Designing an antibody against a bacterial helix-turn-helix domain protein

The target, a bacterial helix-turn-helix domain protein: MKAARLETSPRLQRVLDYLSDGREHSTLDIVVGASVCAVNSCIAELRANGYHITCRREGDVWLYRLVARAEAA

The starting antibody Fv, with heavy (HC) and light (LC) chains each numbered sequentially: VH: QVQLQQSRAELARPGASVKMSCKASGYTFNFGIIQWVKQRPGQALEWIGYIKILSGSTKNNQKFKDKATLTADKSSSTAYMQLSSLTSDDSAVYYCARLFLGIWYWGQGTTLTVSS VL: DIVLTQSPAILSVTPGDSVSLSCRASQSVRDYLHWYQQRSHESPRLLITYATLSASGIPSRFSGNGSGTDFTLNINSVETEDFGMYFCQQTGYDPWTFGGGTKLEIK

Backbone model:
Amino acid sequence: MKAARLETSPRLQRVLDYLSDGREHSTLDIVVGASVCAVNSCIAELRANGYHITCRREGDVWLYRLVARAEAA
Amino acid sequence: QVQLQQSRAELARPGASVKMSCKASGYTFNFGIIQWVKQRPGQALEWIGYIKILSGSTKNNQKFKDKATLTADKSSSTAYMQLSSLTSDDSAVYYCARLFLGIWYWGQGTTLTVSS
Amino acid sequence: DIVLTQSPAILSVTPGDSVSLSCRASQSVRDYLHWYQQRSHESPRLLITYATLSASGIPSRFSGNGSGTDFTLNINSVETEDFGMYFCQQTGYDPWTFGGGTKLEIK
């Protein structure tokens, strides 16, 4: 499935900007803070653009975090 | 390649203000985060704050709340830091750093000397 | 503010030695701890992020471990280009803070 290019996608840019502090944010935090509806799709597309975004579950809440790449180039 | 070019060295008098720049090249500047850091000679790094480029949202170290103002201009791919009411304690090298693809890239630093 | 205490302040070694640099936080920072190298007259360079993850292009002789309050940067078989300052930074809690640094110098 083709991911939108980051340079031309305002919604992906908003999500990336929101996550850019490197801290954990819930799905709802991202919906409200980045003004997006389909958080899962945005995260998948950002990963396709080369961003390492981790995800963990705490109770019923999913937490996302932008991190550095896991391996050296 | 990702490059951050900071403005050249500044010499200022006490009480003045300076505005430093941090210009990005080789990547998109429309989103992400820039942090600013102070380093006096032979001293540790000191965090000033950050700016989120798209929203313009900032967070400053309380120590620098009234000293440093962070802005960004997407059209010129440049982040700015203004330091006000300068004293000799403000003499230092100032760095900008940008997060790109999970990596913090650092500018070369701008040296500020405050003397009478 | 979370204080990061780095030790030792100065570490004198011969190329080929293996060393460990310590960074201790005054409160837990979970894994929000990053290591930087700063050679003389240069900008900092990211080595390790989130305590254990190598930055792109960093030699495998650099590794990090720890979580919470106690963190270590390991340099296996120090090379001549490795001499300089090493700083840790936490980004988990405002304000972000740096450690005081460890100087790695030739013996």

All structures and binding effects here are computed, not measured.

Basically, HC L101E in CDR-H3 pushes predicted binding upward. The original leucine rests against target Tyr51. Glutamate instead lies along target Arg69, forming a salt bridge and a backbone-to-backbone hydrogen bond. Pairing an acid with this loop arginine probably explains the gain, and the design becomes the baseline.

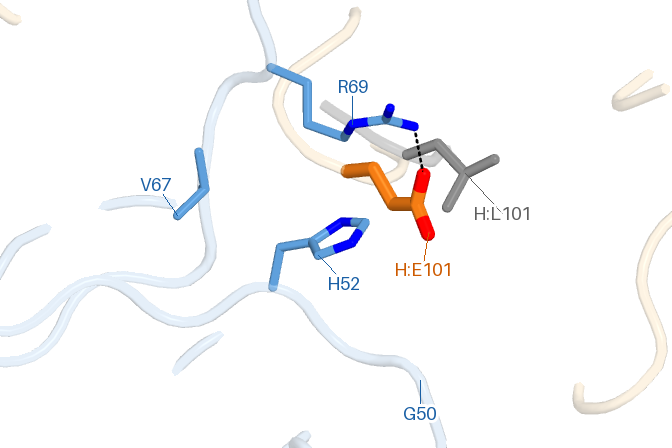
HC L101E near target Val67 and Arg69, with the old binder overlaid on the new pose (old side chain gray, new orange, target residues blue). Only one of the repeated predictions is pictured each time, with dashes for its possible hydrogen bonds; some don't hold up in repeat predictions, and the text doesn't count them.

A quick pass on HC I33L with HC W104F: the pair seems to help predicted binding. In CDR-H1, Leu33 keeps isoleucine's contact with target Asp21 but leaves Ser20. Position 104 in CDR-H3 has no steady target contact either way, while nearby HC Phe100 gains one with target Leu16. We cannot divide the credit, and both substitutions enter the baseline.

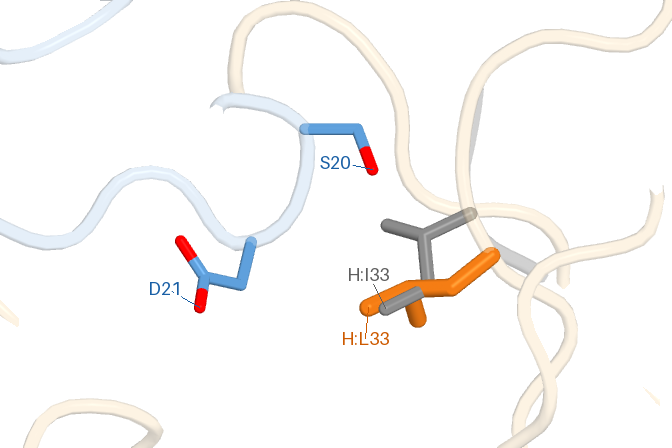
HC I33L beside target Ser20 and Asp21.

If HC E101D is introduced, the predicted verdict for binding is impairment. The baseline glutamate touches target Tyr51 and Leu66 as well as Arg69. Aspartate, one methylene shorter, keeps the salt bridge but loses both nonpolar neighbors. Reach apparently matters alongside charge, so Glu101 stays.

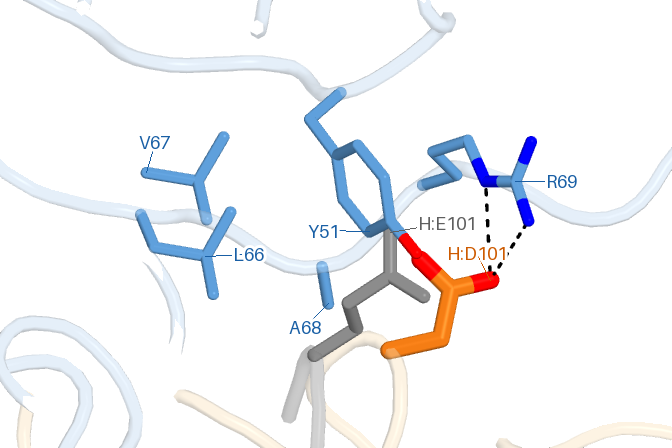
HC E101D with target Tyr51, Leu66 and Arg69.

Together, HC G32N, HC L54F and LC G92W push modelled binding downward. Asn32 in CDR-H1 loses glycine's faint contact with target Asp17 and Ser20. Phe54 in CDR-H2 covers target Gln13 and Asp17 as leucine does, and Trp92 in CDR-L3 still only grazes target Arg23. Replacing glycines may strain the loops, but no single cause is isolated. The baseline stands.

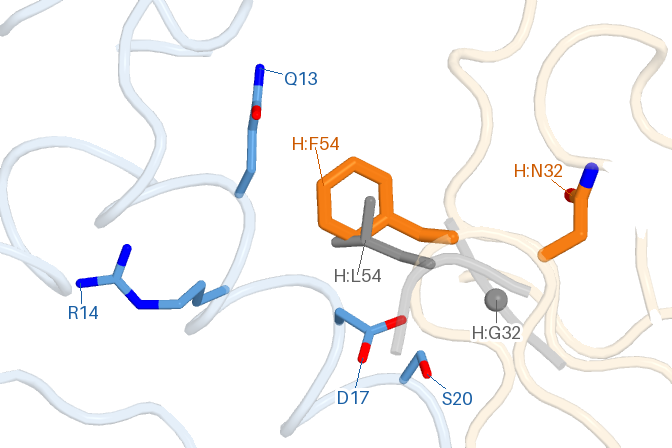
HC L54F and HC G32N with target Gln13, Arg14, Asp17 and Ser20.

A quick pass on HC L33Y, HC E101D and LC G92W: predicted binding seems to suffer greatly. Tyr33 adds contact with target Ser20, and Trp92 now lies against target Arg23 and hydrogen-bonds to it through the backbone. However, Asp101 loses target Leu66, HC Lys52 and Ser55 lose hydrogen bonds to target Tyr18 and Asp17, and LC Arg30 loses its salt bridge to target Glu24. The drop exceeds that for E101D alone, suggesting that the added bulk costs something too. None is kept.

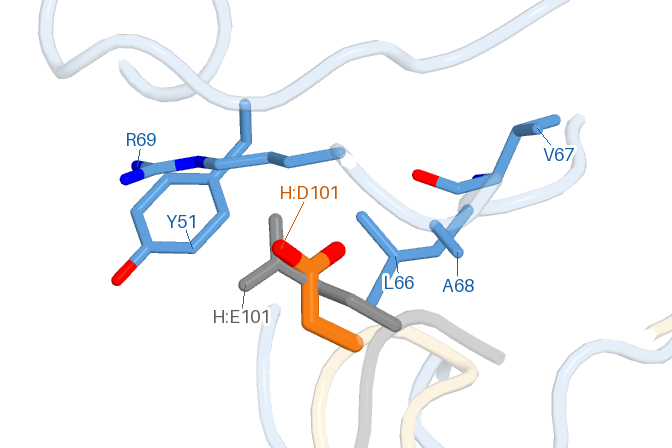
HC E101D among target Tyr51, Leu66, Val67, Ala68 and Arg69.

If HC E101D is combined with LC Y32R and LC G92S, the predicted verdict is severe impairment. The complex cannot be modelled reliably, so the new contacts are unknown. In the baseline, LC Tyr32 of CDR-L1 lies against target Arg23 and Arg65 and hydrogen-bonds to Arg65 and the Gly22 backbone. An arginine there might be repelled, compounding the shortened acid at HC 101. We keep the baseline.

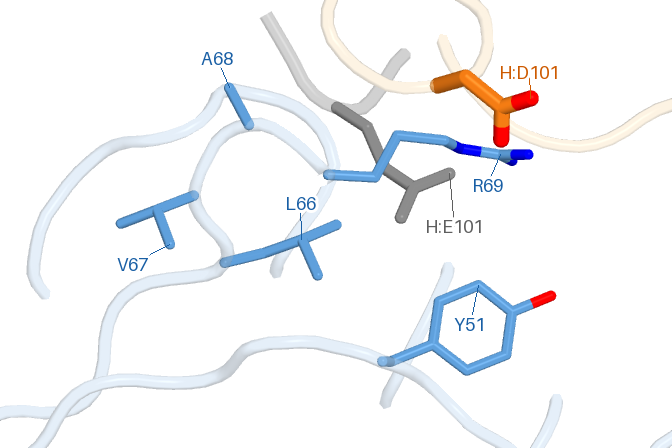
HC E101D near target Tyr51, Leu66 and Arg69, with the variant overlaid on the earlier design's pose.

Basically, LC Y50P in CDR-L2 leaves predicted binding where it is. Tyrosine leans on target Ala68, whereas proline only brushes target Arg65. Elsewhere, HC Tyr50 gains a hydrogen bond to target Arg23, and HC Glu101 a backbone one to Ala68. The LC ring seems dispensable, or its loss is offset, and the baseline is unchanged.

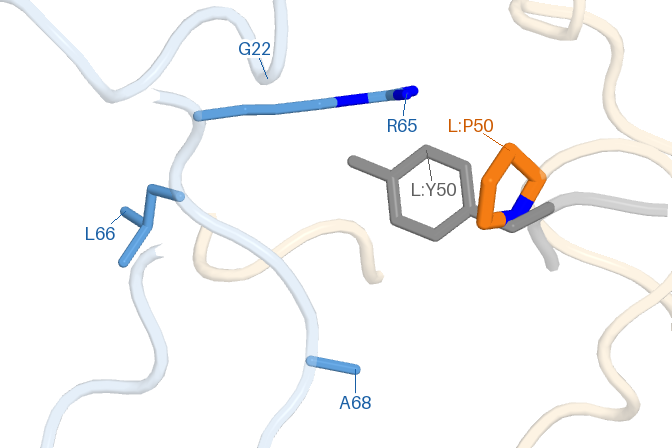
LC Y50P with target Gly22, Arg65, Leu66 and Ala68.

A quick pass on HC L33V, HC L99Y and LC L53I: the set seems binding-neutral in the prediction. Val33 still meets target Asp21. In CDR-H3, Tyr99 turns leucine's marginal contact into packing across target Ser20, Asp21 and Gly22, while Ile53 in CDR-L2 loses a faint touch on the target's tail. More contact brings no net gain, and the design is set aside.

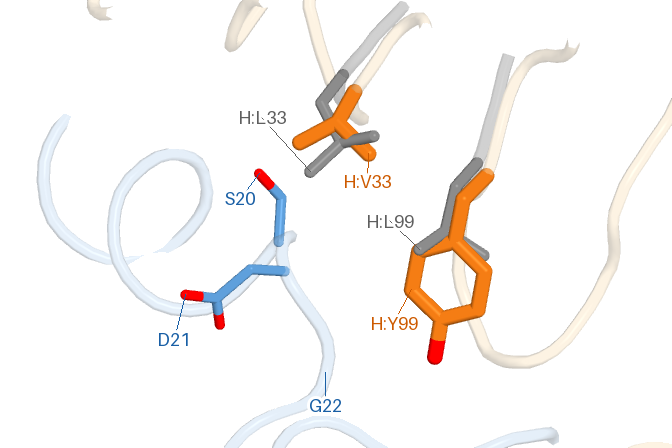
HC L99Y and HC L33V beside target Ser20, Asp21 and Gly22.

If HC L33N and LC Y93W are introduced, binding is expected to be greatly impaired. Asn33 trades packing against target Asp21 for a hydrogen bond to the Ser20 backbone. Trp93 in CDR-L3, like tyrosine, hardly reaches target Arg23. HC Phe100 also loses target Leu16 and Tyr51, and HC Lys59 comes close to the like-charged Arg23. A polar residue at 33 may unsettle the neighboring packing, though Trp93 could share the blame. Neither is retained.

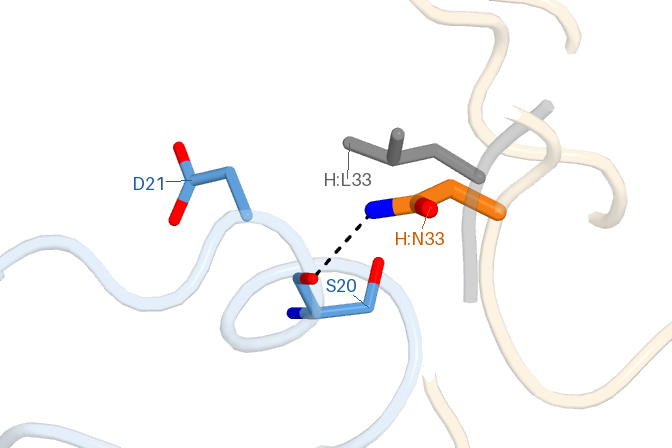
HC L33N with target Ser20 and Asp21.

As a set, HC L33M, HC F100L and LC Y32G push predicted binding sharply downward. Met33 holds target Asp21 and adds Ser20. Leu100, however, loses the phenylalanine's contacts with target Leu16, Tyr51 and Leu66. Gly32 gives up tyrosine's hydrogen bonds and packing, leaving only slight contact with target Arg65. Removing two well-engaged rings is the likely cost, in unknown shares. The baseline holds.

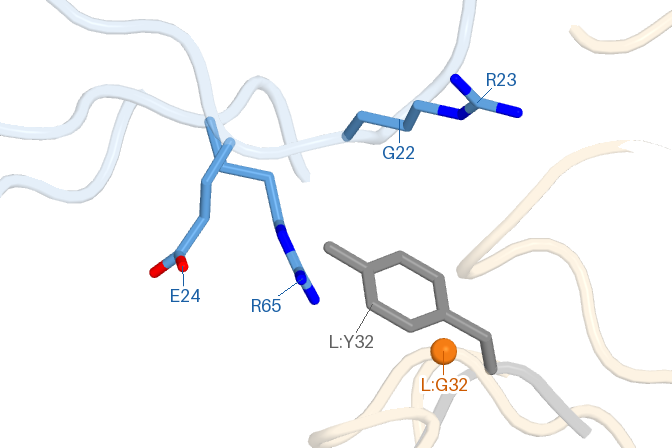
LC Y32G with target Gly22, Arg23, Glu24 and Arg65.

A quick pass on HC L54F alone: it seems neutral for computed binding. Both side chains cover Gln13 and Asp17 on the target helix, so the ring reaches nothing new, and Leu54 stays. This suggests that the earlier loss with L54F owed more to HC G32N, LC G92W or the combination.

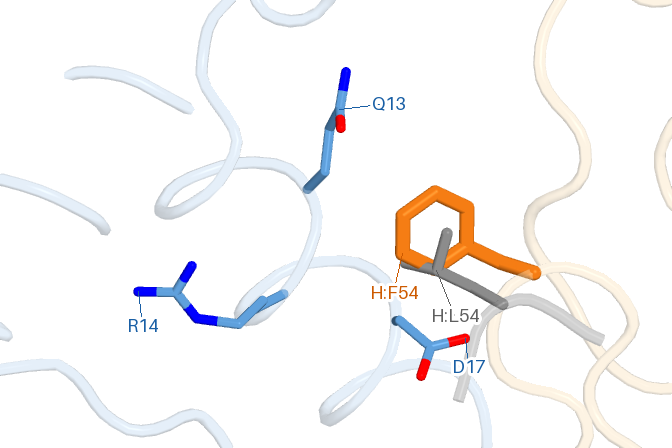
HC L54F beside target Gln13, Arg14 and Asp17.

If LC Y32D and LC Y50N are introduced, the predicted verdict is essentially no change. Asp32 replaces tyrosine's packing and hydrogen bonds with a salt bridge to target Arg65. Asn50 leaves target Ala68 and only skims Gly22 and Arg65. Charge pairing plausibly compensates for the ring at 32, which the arginine and glycine tried there could not offer. The baseline keeps both tyrosines.

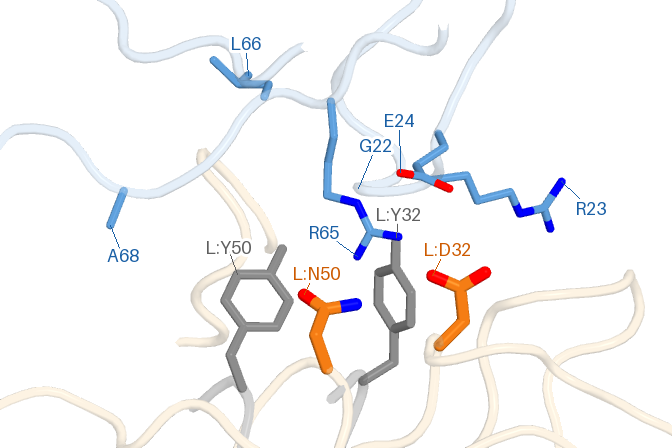
LC Y32D and LC Y50N with target Gly22, Arg23, Arg65 and Ala68.

Basically, HC L54I, HC E101R and LC T91P push predicted binding downward. Ile54 keeps leucine's neighbors and adds a backbone hydrogen bond to target Asp17. Arg101 retains target Tyr51 but loses Leu66 and the salt bridge to Arg69. Pro91 in CDR-L3 loses threonine's backbone hydrogen bond to target Arg23, and the whole pose shifts. Charge reversal is a reasonable suspect, though not isolated here. The design is dropped.

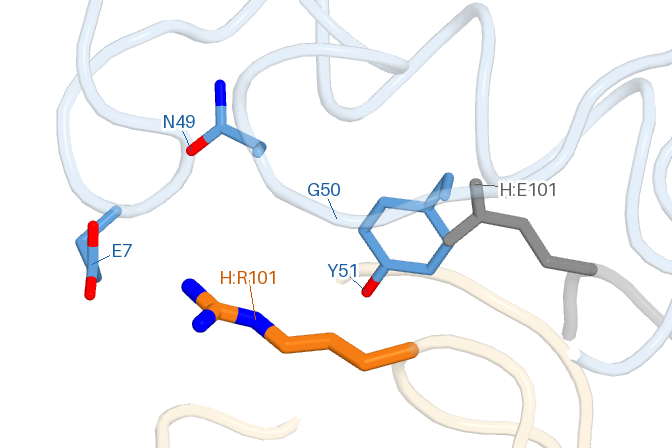
HC E101R near target Glu7, Asn49, Gly50 and Tyr51, with the old binder overlaid on the new pose.

A quick pass on HC E101A: it seems to hurt modelled binding. Alanine touches target Leu66 and makes a backbone hydrogen bond with Ala68, but loses Tyr51 and Arg69. Leucine, aspartate and alanine all fare worse than glutamate, which suggests that this position needs length and negative charge together. Glu101 remains.

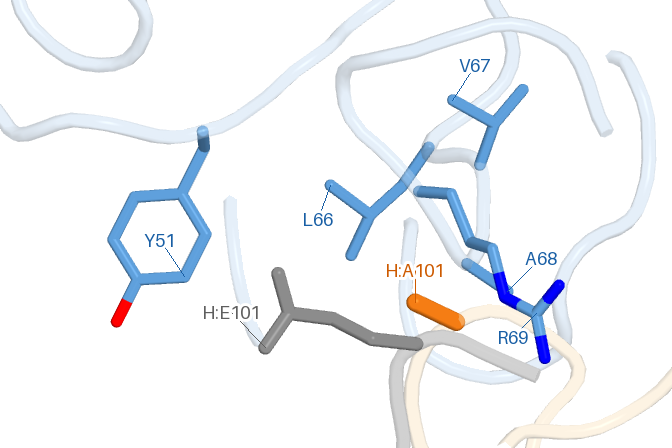
HC E101A with target Tyr51, Leu66, Ala68 and Arg69.

If HC L99Q is introduced, binding is expected to stay about the same. Glutamine, like leucine, sits at the edge of contact with target Ser20 and Asp21. Its amide finds no target partner, which may be why the added polarity matters little. The baseline keeps leucine.

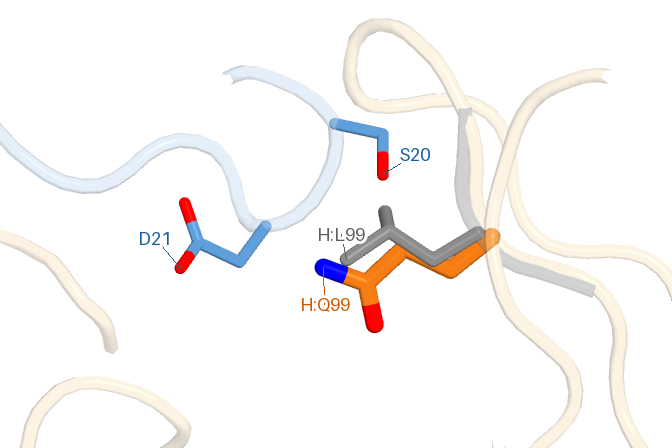
HC L99Q beside target Ser20 and Asp21.

LC A55V in CDR-L2 pushes predicted binding basically nowhere. Alanine grazes target Ala72, and valine grazes Glu71 instead. This fringe position facing the target's tail seems to offer little to a slightly larger side chain, and the substitution is not kept.

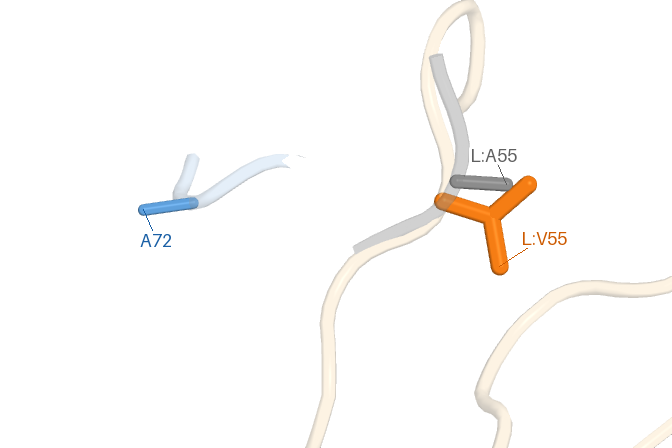
LC A55V near target Ala72.

A quick pass on HC S55Y with LC Y50M: the pair seems to hurt predicted binding. In CDR-H2, Tyr55 exchanges serine's hydrogen bond to target Asp17 for packing against Arg14 and Asp17. Met50 moves from target Ala68 to Arg65. Since LC 50 has tolerated other replacements, the lost serine bond is the likelier cause, though it is not tested alone. The baseline stands.

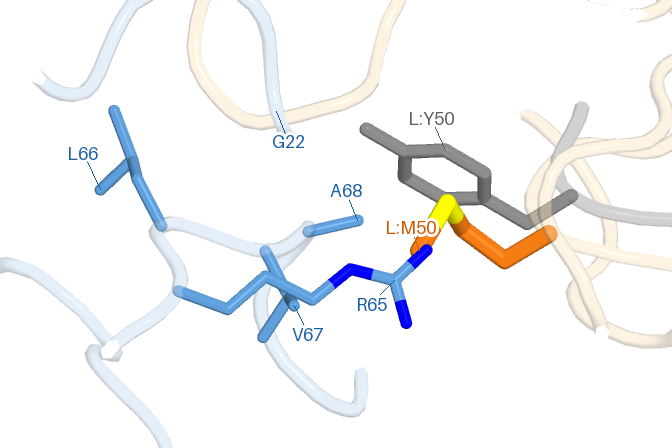
LC Y50M with target Gly22, Arg65, Leu66 and Ala68.

If HC F31V, HC L99F and LC L53I are introduced, the predicted verdict is improvement. In CDR-H1, Val31 gives up phenylalanine's contacts with target Leu6 and Gln13, keeps Leu16 and adds Asp17. Phe99 settles against target Asp21, which leucine scarcely reaches, while Ile53 stays peripheral near target Ala68. New hydrogen bonds join the HC Gly32 backbone to target Asp17, HC Lys52 to the Asp17 backbone, and the LC Gly92 backbone to target Arg23. The smaller valine may let its loop sit closer to the helix, but no substitution can be credited alone. All three are carried forward.

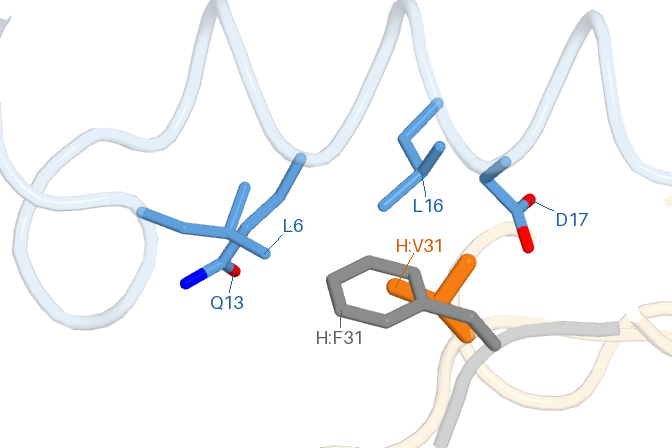
HC F31V with target Leu6, Gln13, Leu16 and Asp17.

This design is the best overall, with a confidently modelled interface and far better predicted binding than the start. It carries HC F31V, I33L, L99F, L101E and W104F, plus LC L53I.

Its sequence: VH: QVQLQQSRAELARPGASVKMSCKASGYTFNVGLIQWVKQRPGQALEWIGYIKILSGSTKNNQKFKDKATLTADKSSSTAYMQLSSLTSDDSAVYYCARFFEGIFYWGQGTTLTVSS VL: DIVLTQSPAILSVTPGDSVSLSCRASQSVRDYLHWYQQRSHESPRLLITYATISASGIPSRFSGNGSGTDFTLNINSVETEDFGMYFCQQTGYDPWTFGGGTKLEIK

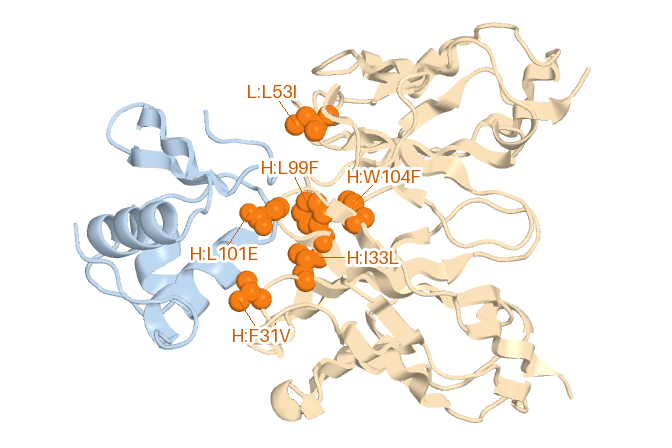
The final complex, with the target pale blue, the binder pale orange and side chains that differ from the start as orange spheres.

The clearest preference in the predictions is for glutamate at HC 101, which pairs with target Arg69 while reaching Tyr51 and Leu66. Beside it, the favored designs keep phenylalanine at HC 100 against target Leu16, Tyr51 and Leu66. Along the target helix, they keep glycine at HC 32, lysine at HC 52 and serine at HC 55, all able to hydrogen-bond with Asp17, and a nonpolar residue at HC 54. Valine at HC 31, and leucine at HC 33 with phenylalanine at HC 99 over target Asp21, are supported only in combinations.

Against target Arg23 and Arg65, the predictions favor acids and hydrogen-bonding groups: LC Asp31 and Asp94 form salt bridges, LC 32 takes tyrosine or possibly aspartate, and the backbone at LC 91 and 92 holds Arg23. LC 50 and 55 appear more forgiving.

The predictions argue against shortening or neutralizing HC Glu101. Less certainly, because these come from combined substitutions, they argue against placing arginine opposite the target's arginines, removing the rings at HC 100 and LC 32 together, putting asparagine or tyrosine at HC 33, and enlarging HC Gly32, HC Ser55 or LC Gly92.